Nanobody design against the bacterial structural protein P5

The target was structural protein P5, with this sequence: MDRMPRGIRNNNPGNIRHGEDWKGLAEDQPDDAFCTFVDPQYGIRAMGRVLLNYQRRHGINTVEGIVNRWAPPVENDTGAYVAHVAQRLGVNAEEPIVVTEHLEDLVTALIVHENGVNPYDVEVIMEGCQMARV

The starting nanobody, numbered sequentially like the target, was: EVQLVESGGGLVQPGGSLRLSCTTSTSFFRSYLMGWYRQAPGKQRELVASISGSGGTDYADSMKGRFTISRDNARNTVFLEMNNLTTEDTAVYYCNAKLGKRTLNDKEYWGQGTQVTVSS

Computed backbone of the complex, before any changes:
Amino acid sequence: MDRMPRGIRNNNPGNIRHGEDWKGLAEDQPDDAFCTFVDPQYGIRAMGRVLLNYQRRHGINTVEGIVNRWAPPVENDTGAYVAHVAQRLGVNAEEPIVVTEHLEDLVTALIVHENGVNPYDVEVIMEGCQMARV
Amino acid sequence: EVQLVESGGGLVQPGGSLRLSCTTSTSFFRSYLMGWYRQAPGKQRELVASISGSGGTDYADSMKGRFTISRDNARNTVFLEMNNLTTEDTAVYYCNAKLGKRTLNDKEYWGQGTQVTVSS
Repeated sequence: MDRMPRGIRNNNPGNIRHGEDWKGLAEDQPDDAFCTFVDPQYGIRAMGRVLLNYQRRHGINTVEGIVNRWAPPVENDTGAYVAHVAQRLGVNAEEPIVVTEHLEDLVTALIVHENGVNPYDVEVIMEGCQMARV
Repeated sequence: EVQLVESGGGLVQPGGSLRLSCTTSTSFFRSYLMGWYRQAPGKQRELVASISGSGGTDYADSMKGRFTISRDNARNTVFLEMNNLTTEDTAVYYCNAKLGKRTLNDKEYWGQGTQVTVSS
């Protein structure tokens, strides 16, 4: 019951911290470090918005660049994370990509790495990512 | 919007110590990377130390273990303990706050600064 990964329990599989007024935040916020969303589509939307923003605002468009910002080396084994995500996308880690074209794959790879599992049906992932695009 | 208020600066003799404090207005203090920066006359603003919500710290090499950053999440306050001060430490010290990396908001928030003067 309480043994679900924290991100899955919070409907926040990207482990987005408090501090911004995201769509779909639950009224009750039981985790003092990480946001709780009303359903997983909104948590996935938040991930998508962040990833799209990396390219749009910062010009970051490689798996290596994205993951270094998402999970920097000071707190993570970023090299293993980069390798995992690049493998799942089928791209070279330093190859430029168009983030919106890879968004579902990026989000899925991040969810698996952050939580150890992806519990969501593909349509939940697709819905959250499409919400991020609009 | 985050408001930051520094205190604890002043005049101190070489070899002395000061403790700076910075109190924040945010409800989500734990989400912020807090930092101390300084700017001496004619120099660029430089990082002194930073501390994450989970307590991870980073220090500029030139501080050489003389300075300690800490935070009290219950009181929304970050501290800088400065020991063995020299005249080279004379500067305006600024508190800084940034949300983490998984955010849309890239804004840095700065206090107005507190003067530290090391003089014999």

All structures and binding effects described here were computed, and none was measured.

The first trial was R30L/R102E. Binder Arg30 in CDR1 formed a salt bridge with target Asp32. Arg102 in CDR3 paired with target Glu114, lay against Trp70, and hydrogen-bonded to the Gly14 and Trp70 backbones. The prediction: probably a much worse binder. No reliable pose emerged, plausibly because the new glutamate would repel target Glu114.

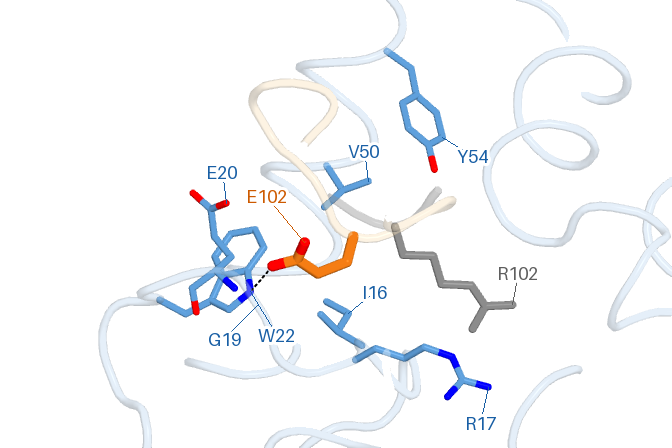
R102E near target Ile16, Trp22 and Tyr54, with the old side chain gray, the new one orange and the target's residues blue. The close-ups each come from a single predicted structure, whose polar contacts are dashed; some don't hold up in repeat predictions, and the text doesn't count them.

T103Y/L104R changed two CDR3 neighbors. Thr103 touched target Glu20, while Leu104 bonded to Glu20 through its backbone and nestled among target Trp22, Arg49, Val50 and Asn53. Versus the baseline, still the starting design, this was predicted to bind far worse. The model could not place it confidently. A charged arginine probably suits that partly greasy pocket poorly, especially beside target Arg49.

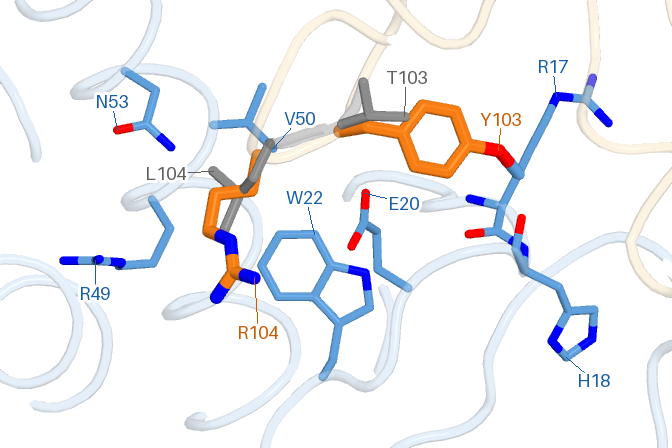
T103Y/L104R with target Glu20, Trp22, Arg49, Val50 and Asn53.

R102H/L104Y replaced both the arginine reaching target Glu114 and the leucine beside target Trp22. Predicted binding afterward was much weaker, with no dependable pose. Histidine is shorter and mostly uncharged, and tyrosine may crowd the leucine's pocket, so either could have been responsible.

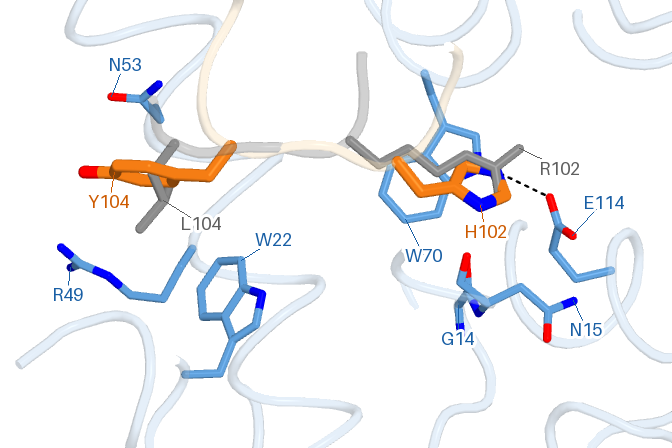
R102H/L104Y with target Gly14, Trp22, Trp70 and Glu114.

Next came F28Y/K101G. Phe28 in CDR1 rested on target His18 and Gly19, and Lys101 in CDR3 touched target Arg69 while its backbone bonded to Tyr54. Verdict: probably a better binder, and the new baseline. Tyr28 and Gly101 kept those contacts except the one with Arg69, and binder Thr103 now hydrogen-bonded to target Glu20. Removing a positive charge beside Arg69 may have helped, though the swaps were not tested separately.

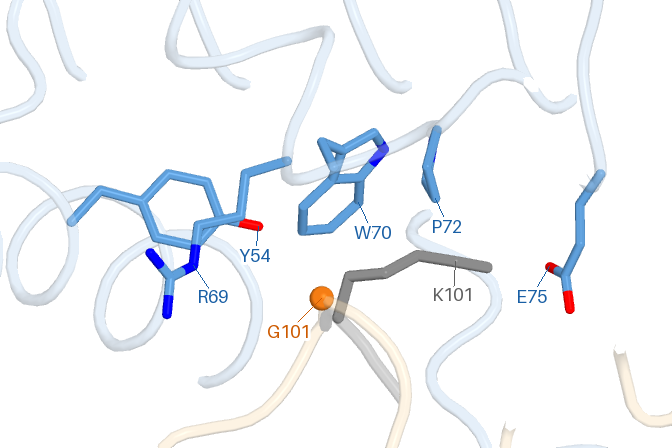
K101G with target Tyr54, Arg69 and Trp70.

In L33P/D58N, the outgoing CDR1 leucine leaned on target Val74, which the CDR2 aspartate only grazed. Versus the baseline, the pair was expected to bind about equally well. Neither new residue held a steady contact. Binder Tyr32 took over Ser31's bond to the target His18 backbone, and Gly53 gained one to target Glu75, perhaps offsetting the losses.

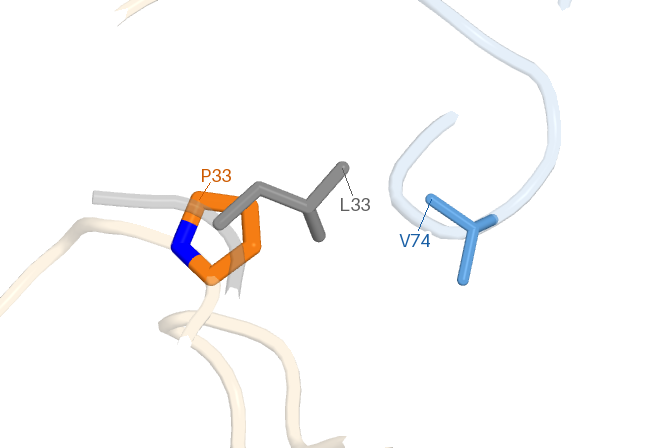
L33P with target Val74.

S31Y/G53E enlarged two small residues. Ser31 in CDR1 sat against target Arg17 and bonded to the His18 backbone, and Gly53 in CDR2 brushed target Glu75. Computed binding after these swaps was far weaker, and the pose was uncertain. Tyrosine may be too large for the serine's spot, and glutamate could repel Glu75.

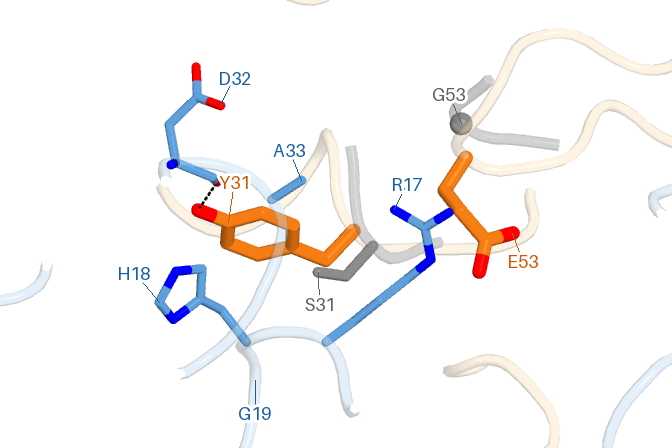
S31Y/G53E with target Arg17, His18 and Asp32.

Y28V/S31Y altered the CDR1 residues covering target Arg17, His18 and Gly19. The call: probably a much worse binder. Val28 made no lasting contact, and Tyr31 touched target His18 without the serine's hydrogen bond. Both S31Y variants had fared badly, suggesting a need for serine's size or bonding, although each carried a second swap.

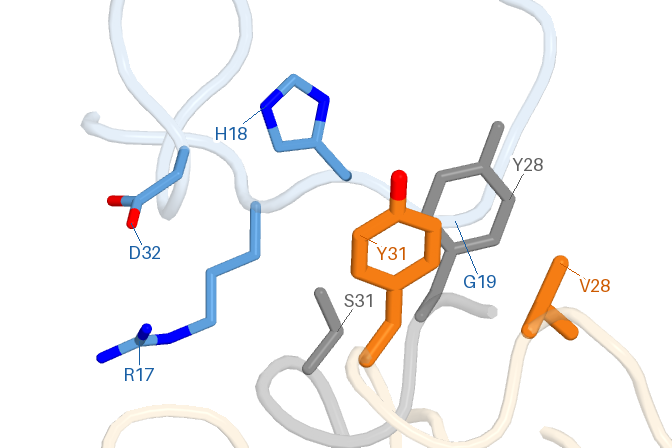
Y28V/S31Y with target Arg17, His18 and Gly19.

Y28I/R30H removed the ring lying on target His18 and Gly19 and the arginine paired with target Asp32. Against the baseline, it was modelled to bind about as well. Ile28 still reached His18, while His30 bonded to the Asp32 backbone and touched Asp32 and Ala33 of the target. Apparently both the ring and the salt bridge were replaceable.

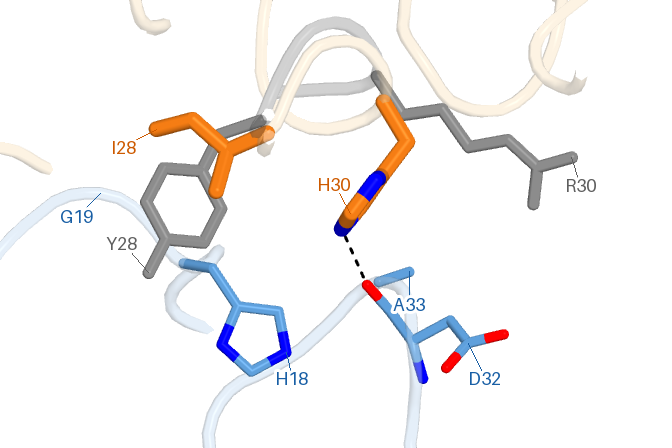
Y28I/R30H with target His18, Gly19, Asp32 and Ala33.

T57W/R102K changed a CDR2 threonine that skimmed target Val74, along with the arginine held by target Gly14, Trp70 and Glu114. Predicted binding was about the same. Trp57 stayed at the fringe. Lys102 lost the bond to the Trp70 backbone but kept the Gly14 bond, the Trp70 packing and the Glu114 salt bridge, suggesting that a long, positive side chain was what counted.

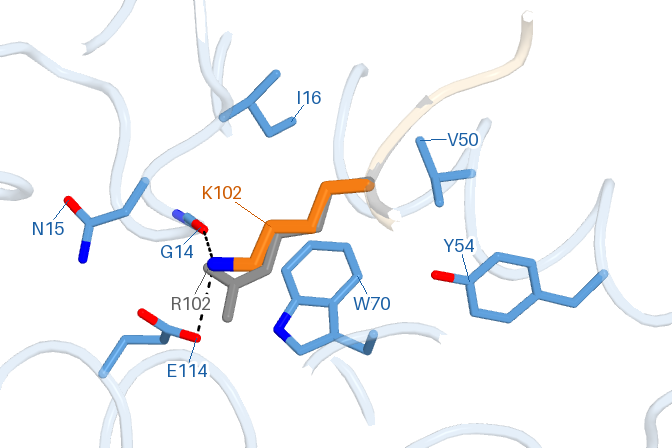
R102K with target Gly14, Trp70 and Glu114.

Y28F/G101S restored phenylalanine over target His18 and Gly19 and replaced the glycine whose backbone bonded to target Tyr54. The forecast: probably a neutral change. Phe28 packed as tyrosine had, while Ser101 traded Tyr54 for a bond to the target Trp70 backbone and contact with Trp70 and Pro72. This hinted that the earlier gain owed more to losing Lys101 than to tyrosine's hydroxyl.

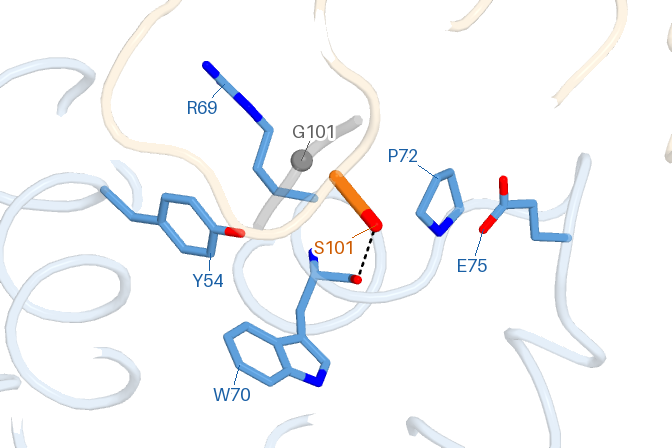
G101S with target Tyr54, Trp70 and Pro72.

R30L/N105F swapped the arginine paired with target Asp32 and a CDR3 asparagine whose backbone bonded to target Glu20. Versus the baseline, it was predicted to bind better, and both swaps were kept. Leu30 settled against target Asp32 and Ala33, with a backbone bond to Arg17. Phe105 retained the Glu20 bond and added contact with target Arg57, whose flat charged group suits an aromatic ring. Binder Leu104 also gained a backbone bond to target Asn53. Either swap could explain the gain, but R30L now looked an unlikely cause of the first trial's drop.

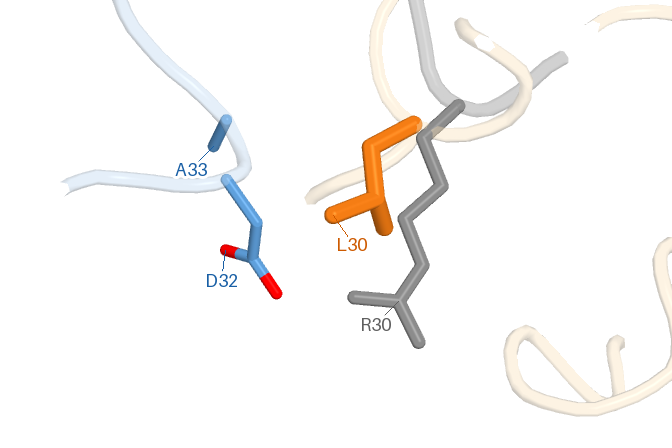
R30L with target Asp32 and Ala33.

L99F/T103V involved a CDR3 leucine touching target Gly19 and the threonine against target Glu20. Modelled binding after the pair was stronger, making this the baseline. Phe99 spanned both Gly19 and Glu20, while Val103 made only glancing contact with target Glu20, Val50 and Asn53. A flat ring may cover that loop better, though the valine could also have contributed.

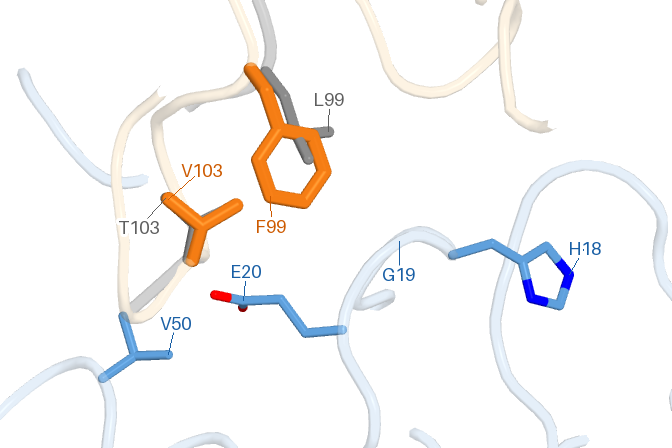
L99F/T103V with target Gly19, Glu20 and Val50.

L30E/S50R replaced the leucine contacting target Arg17, Asp32 and Ala33, plus a CDR2 serine just within reach of target Val74. The prediction: probably a neutral change. Glu30 kept only the Ala33 contact, and Arg50 remained peripheral. The contacts do not explain why those losses cost so little.

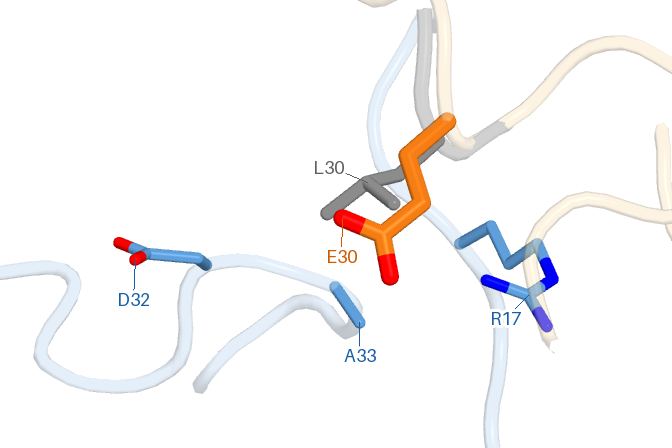
L30E with target Arg17, Asp32 and Ala33.

Y28L/L104H changed the tyrosine on target His18 and Gly19 and the leucine among target Trp22, Arg49, Val50 and Asn53. Relative to the baseline, it was expected to bind far worse, and no convincing pose was found. Since isoleucine had been tolerated at binder position 28, a polar ring in the leucine's pocket seemed the likelier problem.

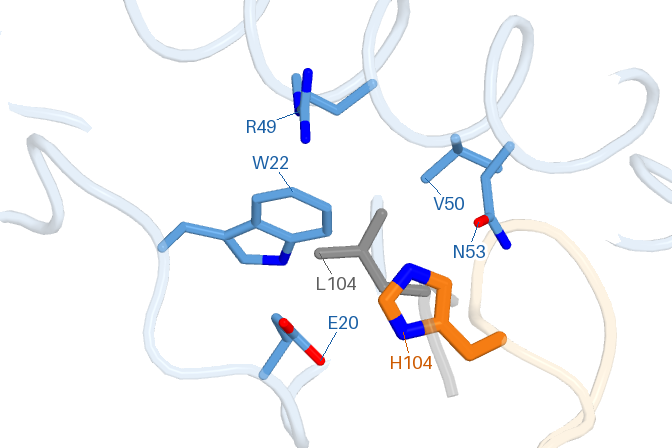
L104H with target Trp22, Arg49, Val50 and Asn53.

R102S/L104Y took away the arginine bridging to target Glu114 and the leucine against target Trp22 and Val50. Computed binding was much weaker, without a trustworthy pose. Serine offers neither the reach nor the charge for Glu114, and tyrosine may again have fitted poorly.

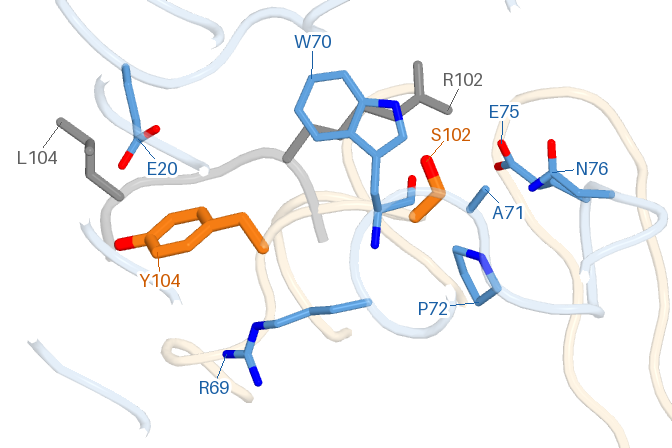
R102S/L104Y overlaid on the baseline's pose, with target Glu20, Arg69 and Trp70.

L30H/R102W exchanged the leucine beside target Asp32 and Ala33 and the arginine at target Trp70 and Glu114. Verdict: probably a far worse binder. Its placement was unresolved. His30 had been tolerated earlier, so suspicion fell on tryptophan, which is bulky and cannot form a salt bridge.

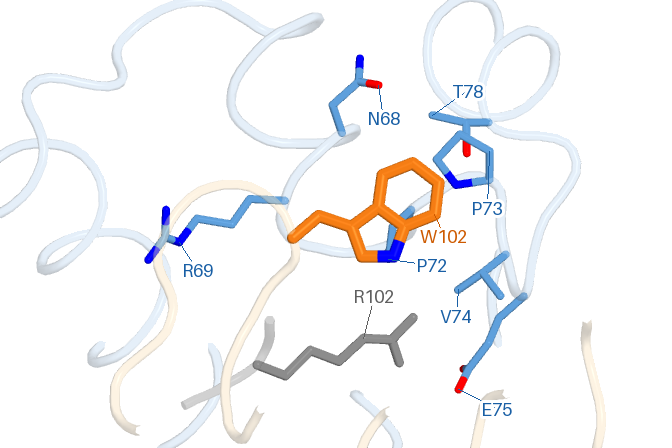
R102W overlaid on the baseline's pose, with target Arg69, Pro72 and Val74.

The best design overall carried F28Y/R30L/L99F/K101G/T103V/N105F. It had a confidently modelled interface and was predicted to bind far better than the start: EVQLVESGGGLVQPGGSLRLSCTTSTSYFLSYLMGWYRQAPGKQRELVASISGSGGTDYADSMKGRFTISRDNARNTVFLEMNNLTTEDTAVYYCNAKFGGRVLFDKEYWGQGTQVTVSS

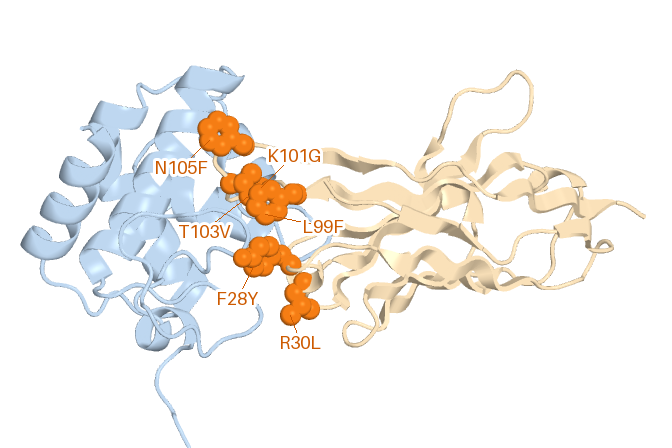
The final complex, with the target pale blue, the binder pale orange and the changed side chains as orange spheres.

For this target, the predictions favor an interface carried by binder positions 102 and 104. The first wants arginine or lysine reaching target Glu114 beside Trp70, and the second wants leucine among target Trp22, Arg49, Val50 and Asn53. Every other residue tried at either position came with a large predicted loss, though always alongside a second swap.

Around that core, they favor glycine or serine at binder position 101, valine at 103, and phenylalanine at 99 and 105, facing the target's Gly19–Glu20 loop and Arg57 respectively. Binder Asp106, never varied, paired with target Arg69. In CDR1, the models favor keeping Ser31 against target Arg17 and His18, with an aromatic residue or isoleucine at 28, while position 30 accepted varied chemistry. The main things to avoid are losing the positive charge at 102, putting charged or aromatic residues at 104, and placing tyrosine at 31.